# Side-chain replacements in a minibinder against the ADP-ribose pyrophosphatase YjhB

The target was ADP-ribose pyrophosphatase YjhB, a NUDIX-family protein from Actinomycetes.

Target sequence: MTTPEPFRPHVGVHLILVEAGKVLLLLRANTGFADGSWSVPGGCLDAGETLPEGAAREAREELGIVIDPADLTFAGLCHHADPDGQARIGVFFAATRWAGEPVNAEPTKCDKIDWFGLDDLPDDVVAYIRTGIDAFRRNETFTLDGWQDRRAA

Starting binder sequence: MTEAERELFRELSEIVEDPDLSLRAKERRINRTVRPYMQGGDVNQATVIEILLEIVELLILREEAAAQ

Backbone model:
Amino acid sequence: MTTPEPFRPHVGVHLILVEAGKVLLLLRANTGFADGSWSVPGGCLDAGETLPEGAAREAREELGIVIDPADLTFAGLCHHADPDGQARIGVFFAATRWAGEPVNAEPTKCDKIDWFGLDDLPDDVVAYIRTGIDAFRRNETFTLDGWQDRRAA
Amino acid sequence: MTEAERELFRELSEIVEDPDLSLRAKERRINRTVRPYMQGGDVNQATVIEILLEIVELLILREEAAAQ
């Protein structure tokens, strides 16, 4: 480290898009991480973006929809540990309005998109994504995933 | 930050630093503390997110110290 040692986890933005009691999921492919599992739209923040701006950009890139960043509501923050012990922070935003109809706009990284009941998610959702969606349903904005197992080991 | 936001940060910091709370108990108390703030009408989402990021940093530092 070449500077005072600030906290520098990877921060991802994630979208909980809700329509008629369902959430939009996408099936990861060829991303190099959790491929074959369902996730939500999202990705890493680009330099110079606010978190809502980054979330809106990812929606346009991955789904072809336009979300006004002001229509994104903070839904929660999940601090999670991968099985390999790498820490990540996921910031979740919820939206119920946007322009356009979602399509699979990145087919090289996504096999399909589909709507699932918020109370009926598929079994193969990425673990911290499931945690974030479940917390959103409970109106809880702070969650930890995988940390108890690290301590117990 | 407003005074209410500084008080939120102080309250969350006290939860993280409480040696008598399990990690799950801290998670529950943080949520109970944040919820009224989020429901108060004049919510500054960016500030709440920044506060929670600081709280994550404090939590990591405390857990790392406890592991040594």
């Amino acid at each position: 480290m070449t500077t005072p040692e600030p906290f520098r986890p990877h921060v991802g933005v994630h979208l909980i898009l809700v329509e008629a009691g369902k959430v939009l999921l996408l099936l990861r492919a060829n991303t190099g991480f959790a491929d074959g599992s369902w996730s939500v739209p999202g990705g890493c923040l680009d330099a110079g973006e606010t978190l809502p701006e980054g979330a809106a950009r990812e929606a346009r890139e991955e789904l072809g929809i336009v979300i006004d960043p002001a229509d994104l509501t903070f839904a929660g923050l999940c601090h999670h540990a991968d099985p390999d012990g790498q820490a990540r922070i996921g910031v979740f935003f919820a939206a119920t309005r946007w322009a356009g109809e979602p399509v699979n706009a990145e087919p090289t990284k996504c096999d399909k998109i589909d709507w699932f009941g918020l109370d009926d998610l598929p079994d193969d959702v990425v673990a911290y994504i499931r945690t974030g969606i479940d917390a959103f349903r409970r109106n809880e904005t702070f969650t930890l995933d995988g940390w108890q197992d690290r301590r117990a080991a | 930050m407003t005074e209410a936001e500084r008080e939120l940060f102080r309250e969350l910091s006290e939860i993280v630093e409480d040696p008598d709370l399990s990690l799950r108990a801290k998670e529950r108390r943080i949520n109970r503390t944040v919820r009224p703030y989020m429901q108060g009408g004049d919510v500054n989402q960016a500030t709440v997110i920044e506060i929670l990021l600081e709280i994550v940093e404090l939590l990591i530092l405390r857990e790392e110290a406890a592991a040594q």

All structures and binding outcomes described here were predicted by computation, and none was measured.

## E to Y at position 27

In the starting design, the first parent, E27 of helix 2 lay against the target's T143 and hydrogen-bonded to the backbone of L144. The binder bearing Y here was predicted to engage the target far less tightly than the parent. No reliable complex emerged, perhaps because a rigid ring could not reproduce the glutamate's backbone bond.

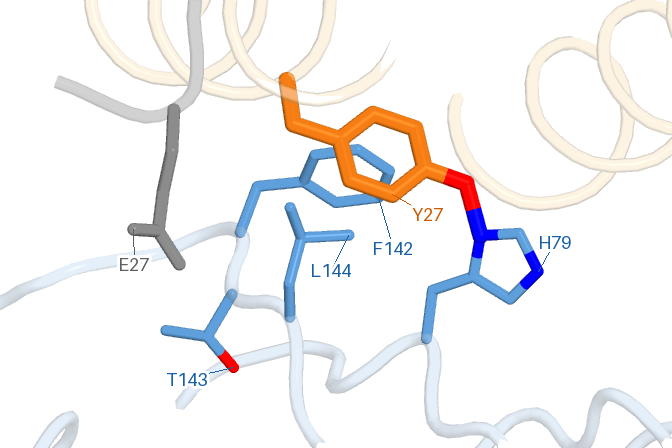
E to Y at position 27, with the old side chain in gray, the new one in orange, and target residues H79, F142, T143 and L144 in blue. Here and below, any dashes link polar atoms that lie close in one sampled model; the discussion ignores those that don't recur across predictions.

## I to L at position 30, N to Y at 31, L to A at 52 and E to W at 63

The binder's I30 touched the target's F142, while N31 met E140 and F142 and hydrogen-bonded to the backbone of T141 and F142. Binder L52 rested on target F74, and binder E63 formed a salt bridge with target R151. With these replacements, the binder was expected to bind much less avidly. Its placement became uncertain, and the loss could not be assigned to any one change.

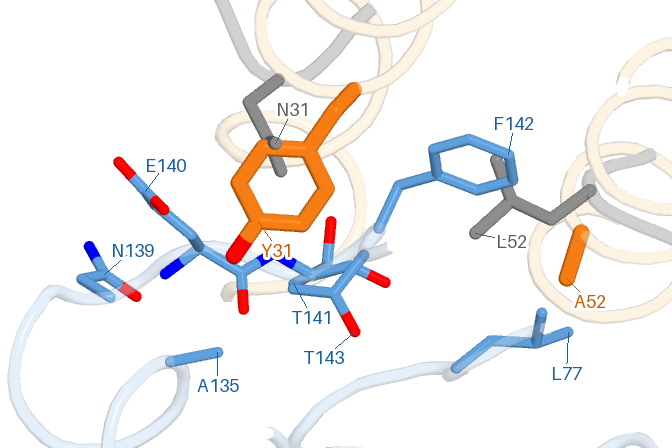
N to Y at position 31 and L to A at 52, laid onto the parent's pose near target L77 and N139 to T143.

## E to F at position 27

This variant exchanged the binder's E27, with its bond to the target's L144 backbone, for phenylalanine. In the prediction it looked like a long step backward, yielding no credible complex. Both aromatic residues had now fared alike, suggesting that the site needed a flexible hydrogen-bond acceptor.

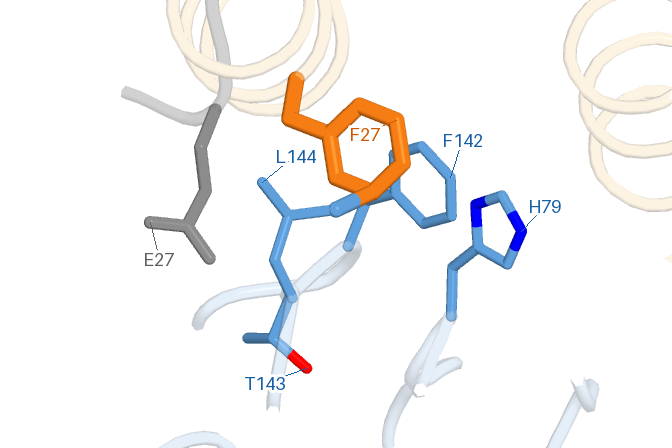
E to F at position 27, beside target H79, F142, T143 and L144.

## L to F at position 53 and I to N at 60

The binder's L53, in helix 3, touched the target's L77 and I89, and its loop residue I60 touched F7 and H79. The pair of replacements was predicted to make the binder stick more tightly, and the variant became the parent.

F53 kept the leucine's partners and also reached target V11 and V91, while N60 retained only F7. Target L144 gained a contact with binder E27 and lost one with L59. Fuller coverage of a hydrophobic strand surface by the ring was a plausible cause, although the two replacements were never separated.

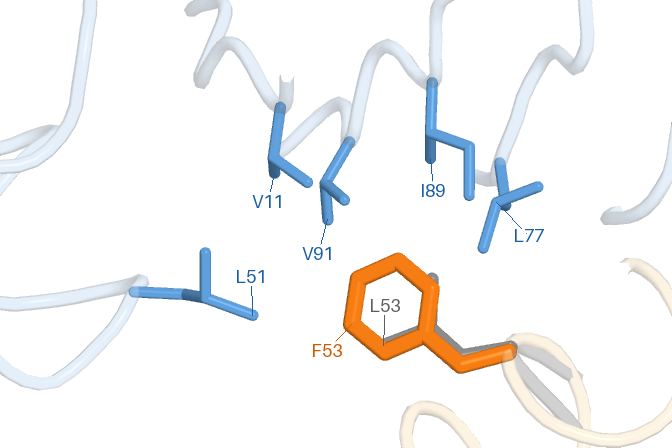
L to F at position 53, among target V11, L51, L77, I89 and V91.

## L to W at position 23 and Q to K at 39

Within helix 2, L23 leaned on the target's L144 and W147, whereas Q39 had no lasting partner. The computed effect on binding was neutral, and the parent was retained. W23 met the same residues as leucine, and K39 stayed clear of the target. The larger ring apparently fitted but found nothing more to hold.

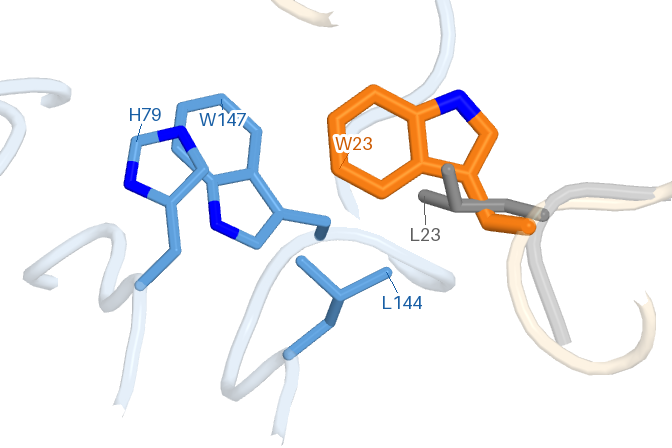
L to W at position 23, beside target H79, L144 and W147.

## R to M at position 35 and M to A at 38

The binder's R35 hydrogen-bonded to the backbone of target N139, and its M38 covered target F74. Introduced into the parent, the replacements produced a predicted loss in binding. M35 only grazed N139, and A38 lost touch with the target. New contacts of binder V48 with F74 and binder L52 with F142 apparently did not make up for the missing hydrogen bond and nonpolar cover.

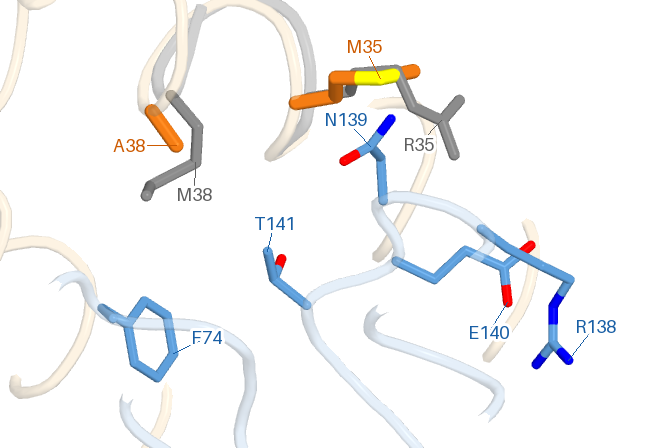
R to M at position 35 and M to A at 38, near target F74 and R138 to T141.

## L to F at position 23, N to Q at 31, F to Q at 53 and L to F at 61

Binder L23 touched target L144 and W147, binder N31 bonded to the target backbone, and binder F53 sat among target V11, L77, I89 and V91. The binder's L61 had no regular contact. This variant was predicted to engage the target far less tightly, and no dependable arrangement was found. Lengthening the amide at 31 or putting a polar group on the hydrophobic patch could each have been responsible.

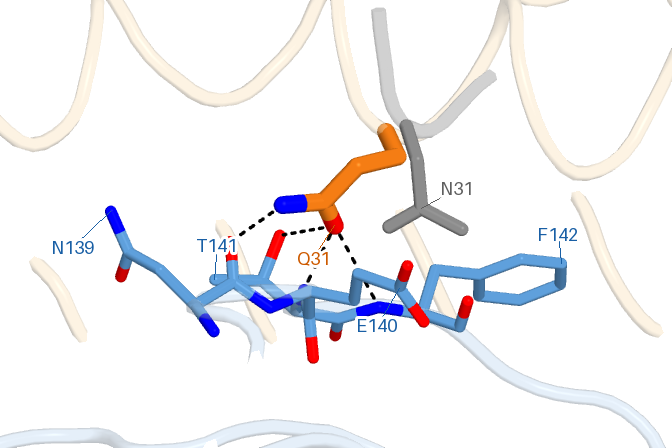
N to Q at position 31, beside target N139 to F142.

## N to P at position 31 and Q to M at 39

The binder's N31 hydrogen-bonded to the backbone of target T141 and F142, while its Q39 lay outside the interface. With these replacements, the binder was expected to bind less avidly. P31 touched only target E140, and M39 found no partner. Proline lacks the side-chain amide and can strain a helix, either of which might explain the decline.

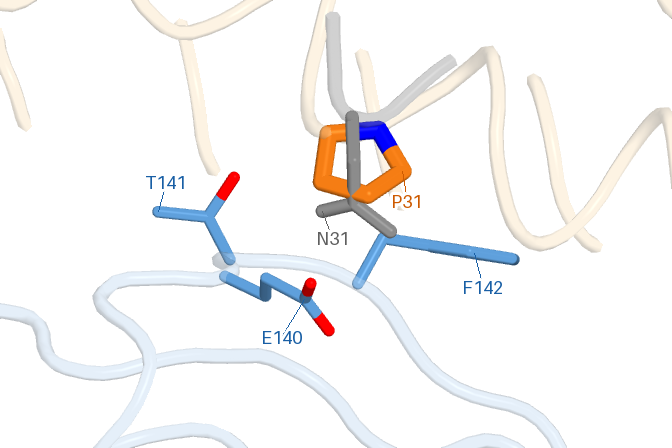
N to P at position 31, beside target E140, T141 and F142.

## R to H at position 24, N to M at 31, L to F at 52 and L to Y at 61

In the parent, R24 brushed the target's Q148, N31 made its backbone bonds, L52 lay on target F74, and L61 was unengaged. The modelled variant looked like a major step backward, with no trustworthy binding geometry. Losing the amide at 31 was a reasonable suspect, so little could be learned about the accompanying replacements.

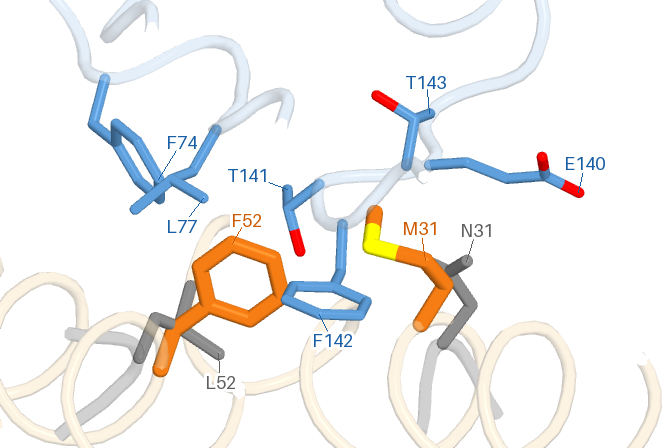
N to M at position 31 and L to F at 52, laid onto the parent's pose near target F74, L77 and E140 to T143.

## L to Y at position 52

The binder's L52, in helix 3, had only the target's F74 as a partner. Tyrosine was predicted to make the binder stick more tightly, and this variant became the parent.

Y52 touched target F74, L77, T141 and F142 and hydrogen-bonded to T141, while binder I55 gained contact with F142. Tyrosine probably suited this mixed site because its ring spanned the hydrophobic residues and its hydroxyl found a polar partner.

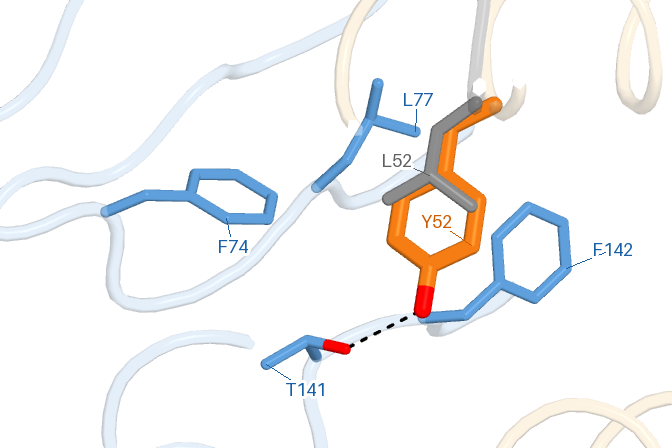
L to Y at position 52, among target F74, L77, T141 and F142.

## R to Y at position 35 and F to W at 53

The binder's R35 now only skimmed target R138, N139 and E140, while its F53 occupied the patch around V11, L77, I89 and V91. The predicted effect on binding was strongly unfavorable, and the complex could not be modelled with confidence. Tryptophan may have been too large for the patch, although a contribution from Y35 could not be excluded.

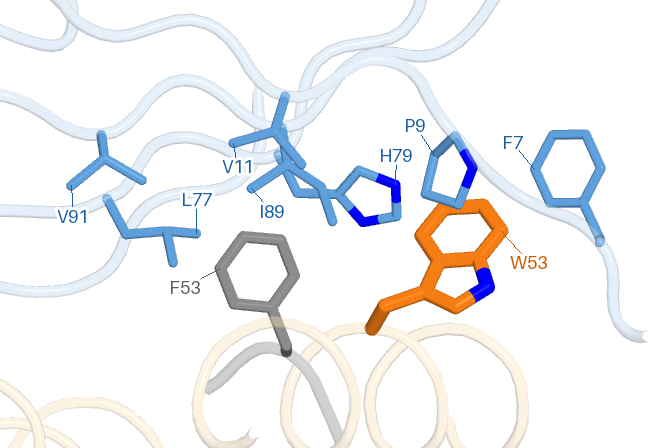
F to W at position 53, among target F7, P9, V11, L77, H79, I89 and V91.

## Y to R at position 52, I to F at 55, V to A at 56 and E to L at 63

Binder Y52 spanned target F74, L77, T141 and F142, and binder I55 touched F142. Binder V56 met target F7, H79, I89 and F142, and binder E63 paired with target R150. Introduced together, the replacements produced a large predicted loss in binding and left the binder's position unresolved. A charge among hydrophobic residues, altered packing and a lost salt bridge were all possible causes.

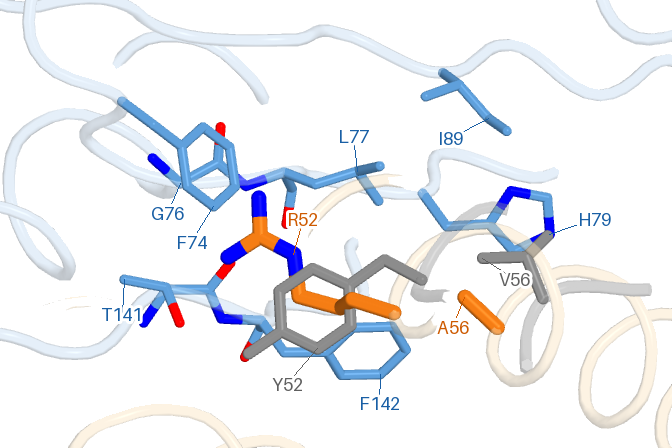
Y to R at position 52 and V to A at 56, laid onto the parent's pose near target F74, L77, H79, I89 and F142.

## L to R at position 23, Q to H at 45, I to N at 55 and V to Y at 56

The binder's L23 rested on target L144 and W147, and its Q45 touched target F74 and bonded to that residue's backbone. Binder I55 and V56 shared target F142, with V56 also reaching F7, H79 and I89. The variant was predicted to engage the target much less tightly and gave no convincing complex. Polar groups at 23 and 55 or crowding at 56 may have been to blame, as may the loss of Q45.

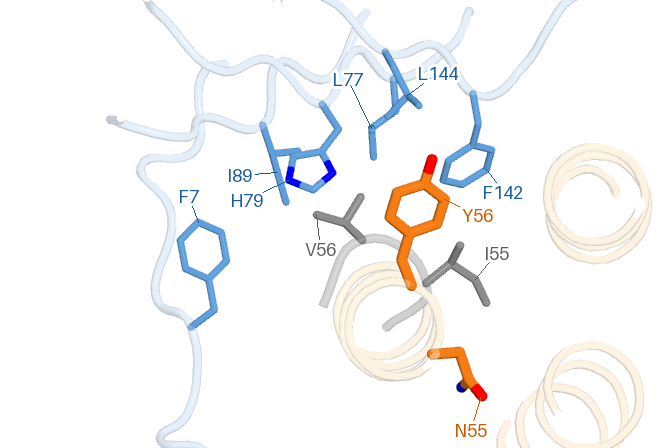
V to Y at position 56 and I to N at 55, near target F7, L77, H79, I89, F142 and L144.

## V to A at position 16, D to N at 18, V to T at 34 and A to E at 65

The binder's V16, in helix 1, and its loop residues D18 and A65 had no persistent contacts, while V34 grazed target T141. With these replacements, the binder was expected to bind more avidly, and the variant became the parent.

A16 and N18 remained unengaged, and T34 still grazed T141. The main chain of E65 hydrogen-bonded to that of target Q148. Binder R24 gained a bond to the target's L144 backbone, and binder L61 and R62 reached target W147 and F7, respectively. The tail may have settled more closely, but these contacts did not reveal which replacement mattered.

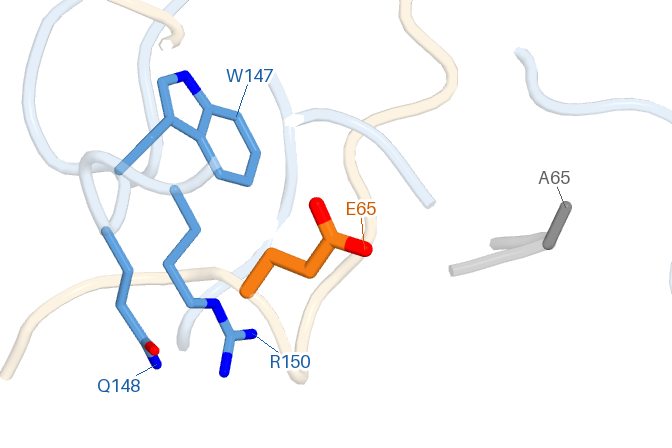
A to E at position 65, with the old binder laid onto the new pose near target W147, Q148 and R150.

## Y to L at position 52

This replacement restored leucine where the binder's Y52 had spanned target F74 to F142 and bonded to T141. In the prediction it looked like a step backward. L52 kept only target F74 and L77, and binder I55, L61 and R62 lost their contacts with F142, W147 and F7. Binder Q45 gained a bond to the target's L72 backbone, apparently without compensating. The reversal supported the inference that tyrosine's reach and hydroxyl were useful.

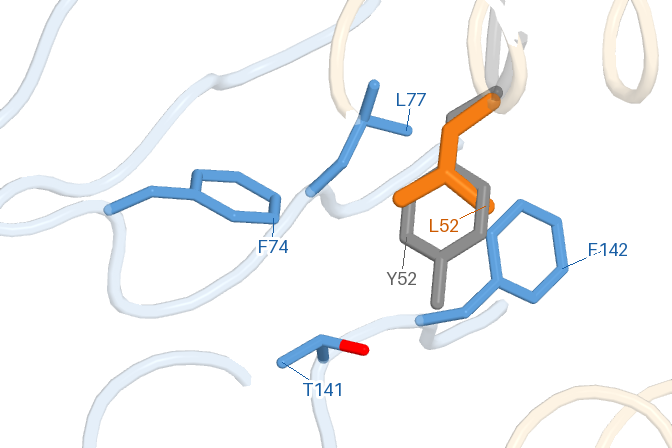
Y to L at position 52, among target F74, L77, T141 and F142.

## A to E at position 67

The binder's A67, in the tail, made a main-chain hydrogen bond with target G146. Glutamate was predicted to leave the binder sticking about as before, and the parent was kept. E67 preserved the bond and lay against target G146, W147 and Q148. Binder L61 gained target H79, but R24 lost its L144 bond and R62 lost F7, so the changes may have cancelled.

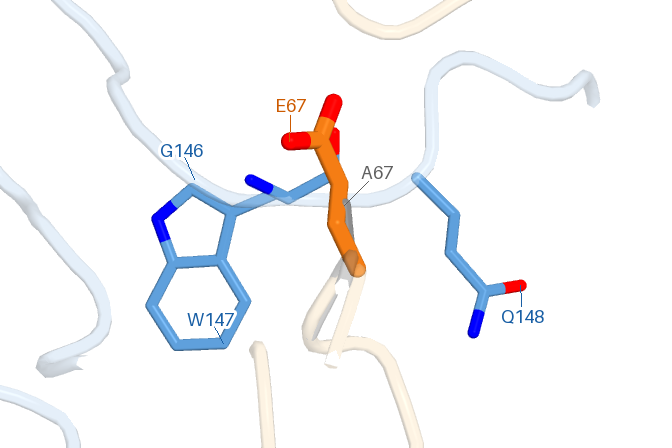
A to E at position 67, beside target G146, W147 and Q148.

## N to W at position 31

Tryptophan alone replaced the binder's N31, which touched target E140 and bonded to the backbone of T141 and F142. The computed effect on binding was strongly unfavorable, with no reliable complex. Every variant lacking this asparagine had fared worse, suggesting that the site required a short amide able to bond with the target's main chain.

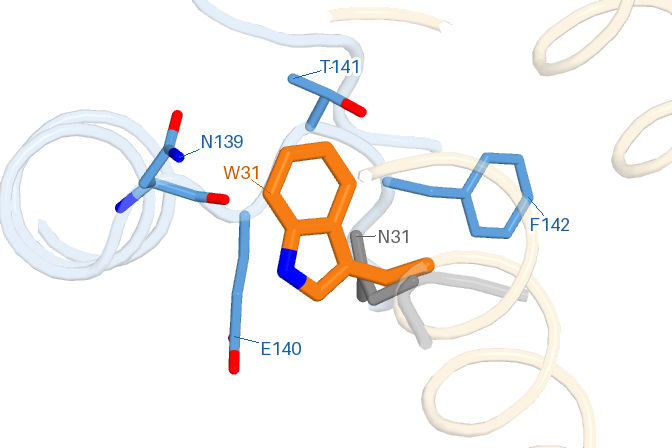
N to W at position 31, laid onto the parent's pose beside target N139 to F142.

## The final design and the target's preferences

The best design carried V to A at position 16, D to N at 18, V to T at 34, L to Y at 52, L to F at 53, I to N at 60 and A to E at 65. It was predicted to bind far better than the starting design, with a confidently modelled interface.

Final binder sequence: MTEAERELFRELSEIAENPDLSLRAKERRINRTTRPYMQGGDVNQATVIEIYFEIVELLNLREEEAAQ

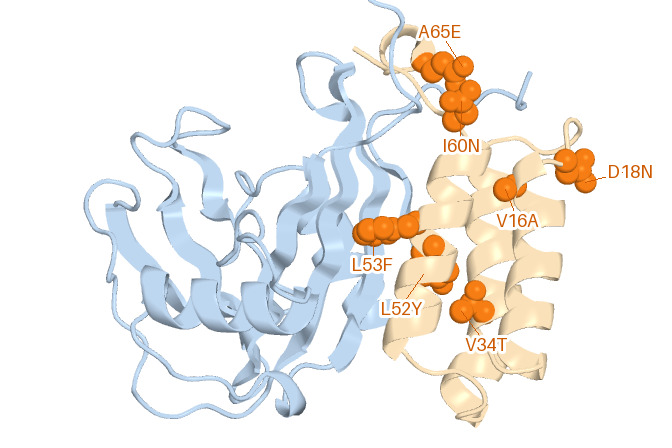
The final complex, with the target in pale blue, the binder in pale orange, and side chains differing from the start as orange spheres.

The predictions favored polar side chains on helix 2 that could bond to the target's exposed backbone: E27 for L144, and N31 for T141 and F142. On helix 3 they favored Y52, bridging target F74, L77 and F142 while bonding to T141, and, on less direct evidence, F53 over target V11, L77, I89 and V91.

Around these positions, the best model kept aliphatic residues at binder positions 23, 30, 49, 55 and 56, although 23 also tolerated tryptophan. Binder Q45 bonded to the target's F74 backbone, and binder R35 paired with target E140. The tail met target G146 and Q148 through main-chain bonds, and extra side-chain contact at binder position 67 brought no predicted gain.

The predictions most clearly disfavored aromatic residues at binder position 27, loss of asparagine at 31 and a return to leucine at 52. Tryptophan or glutamine at 53, arginine at 52, size changes at 56 and removal of R35 with M38 also appeared best avoided, although these were seen only in combinations.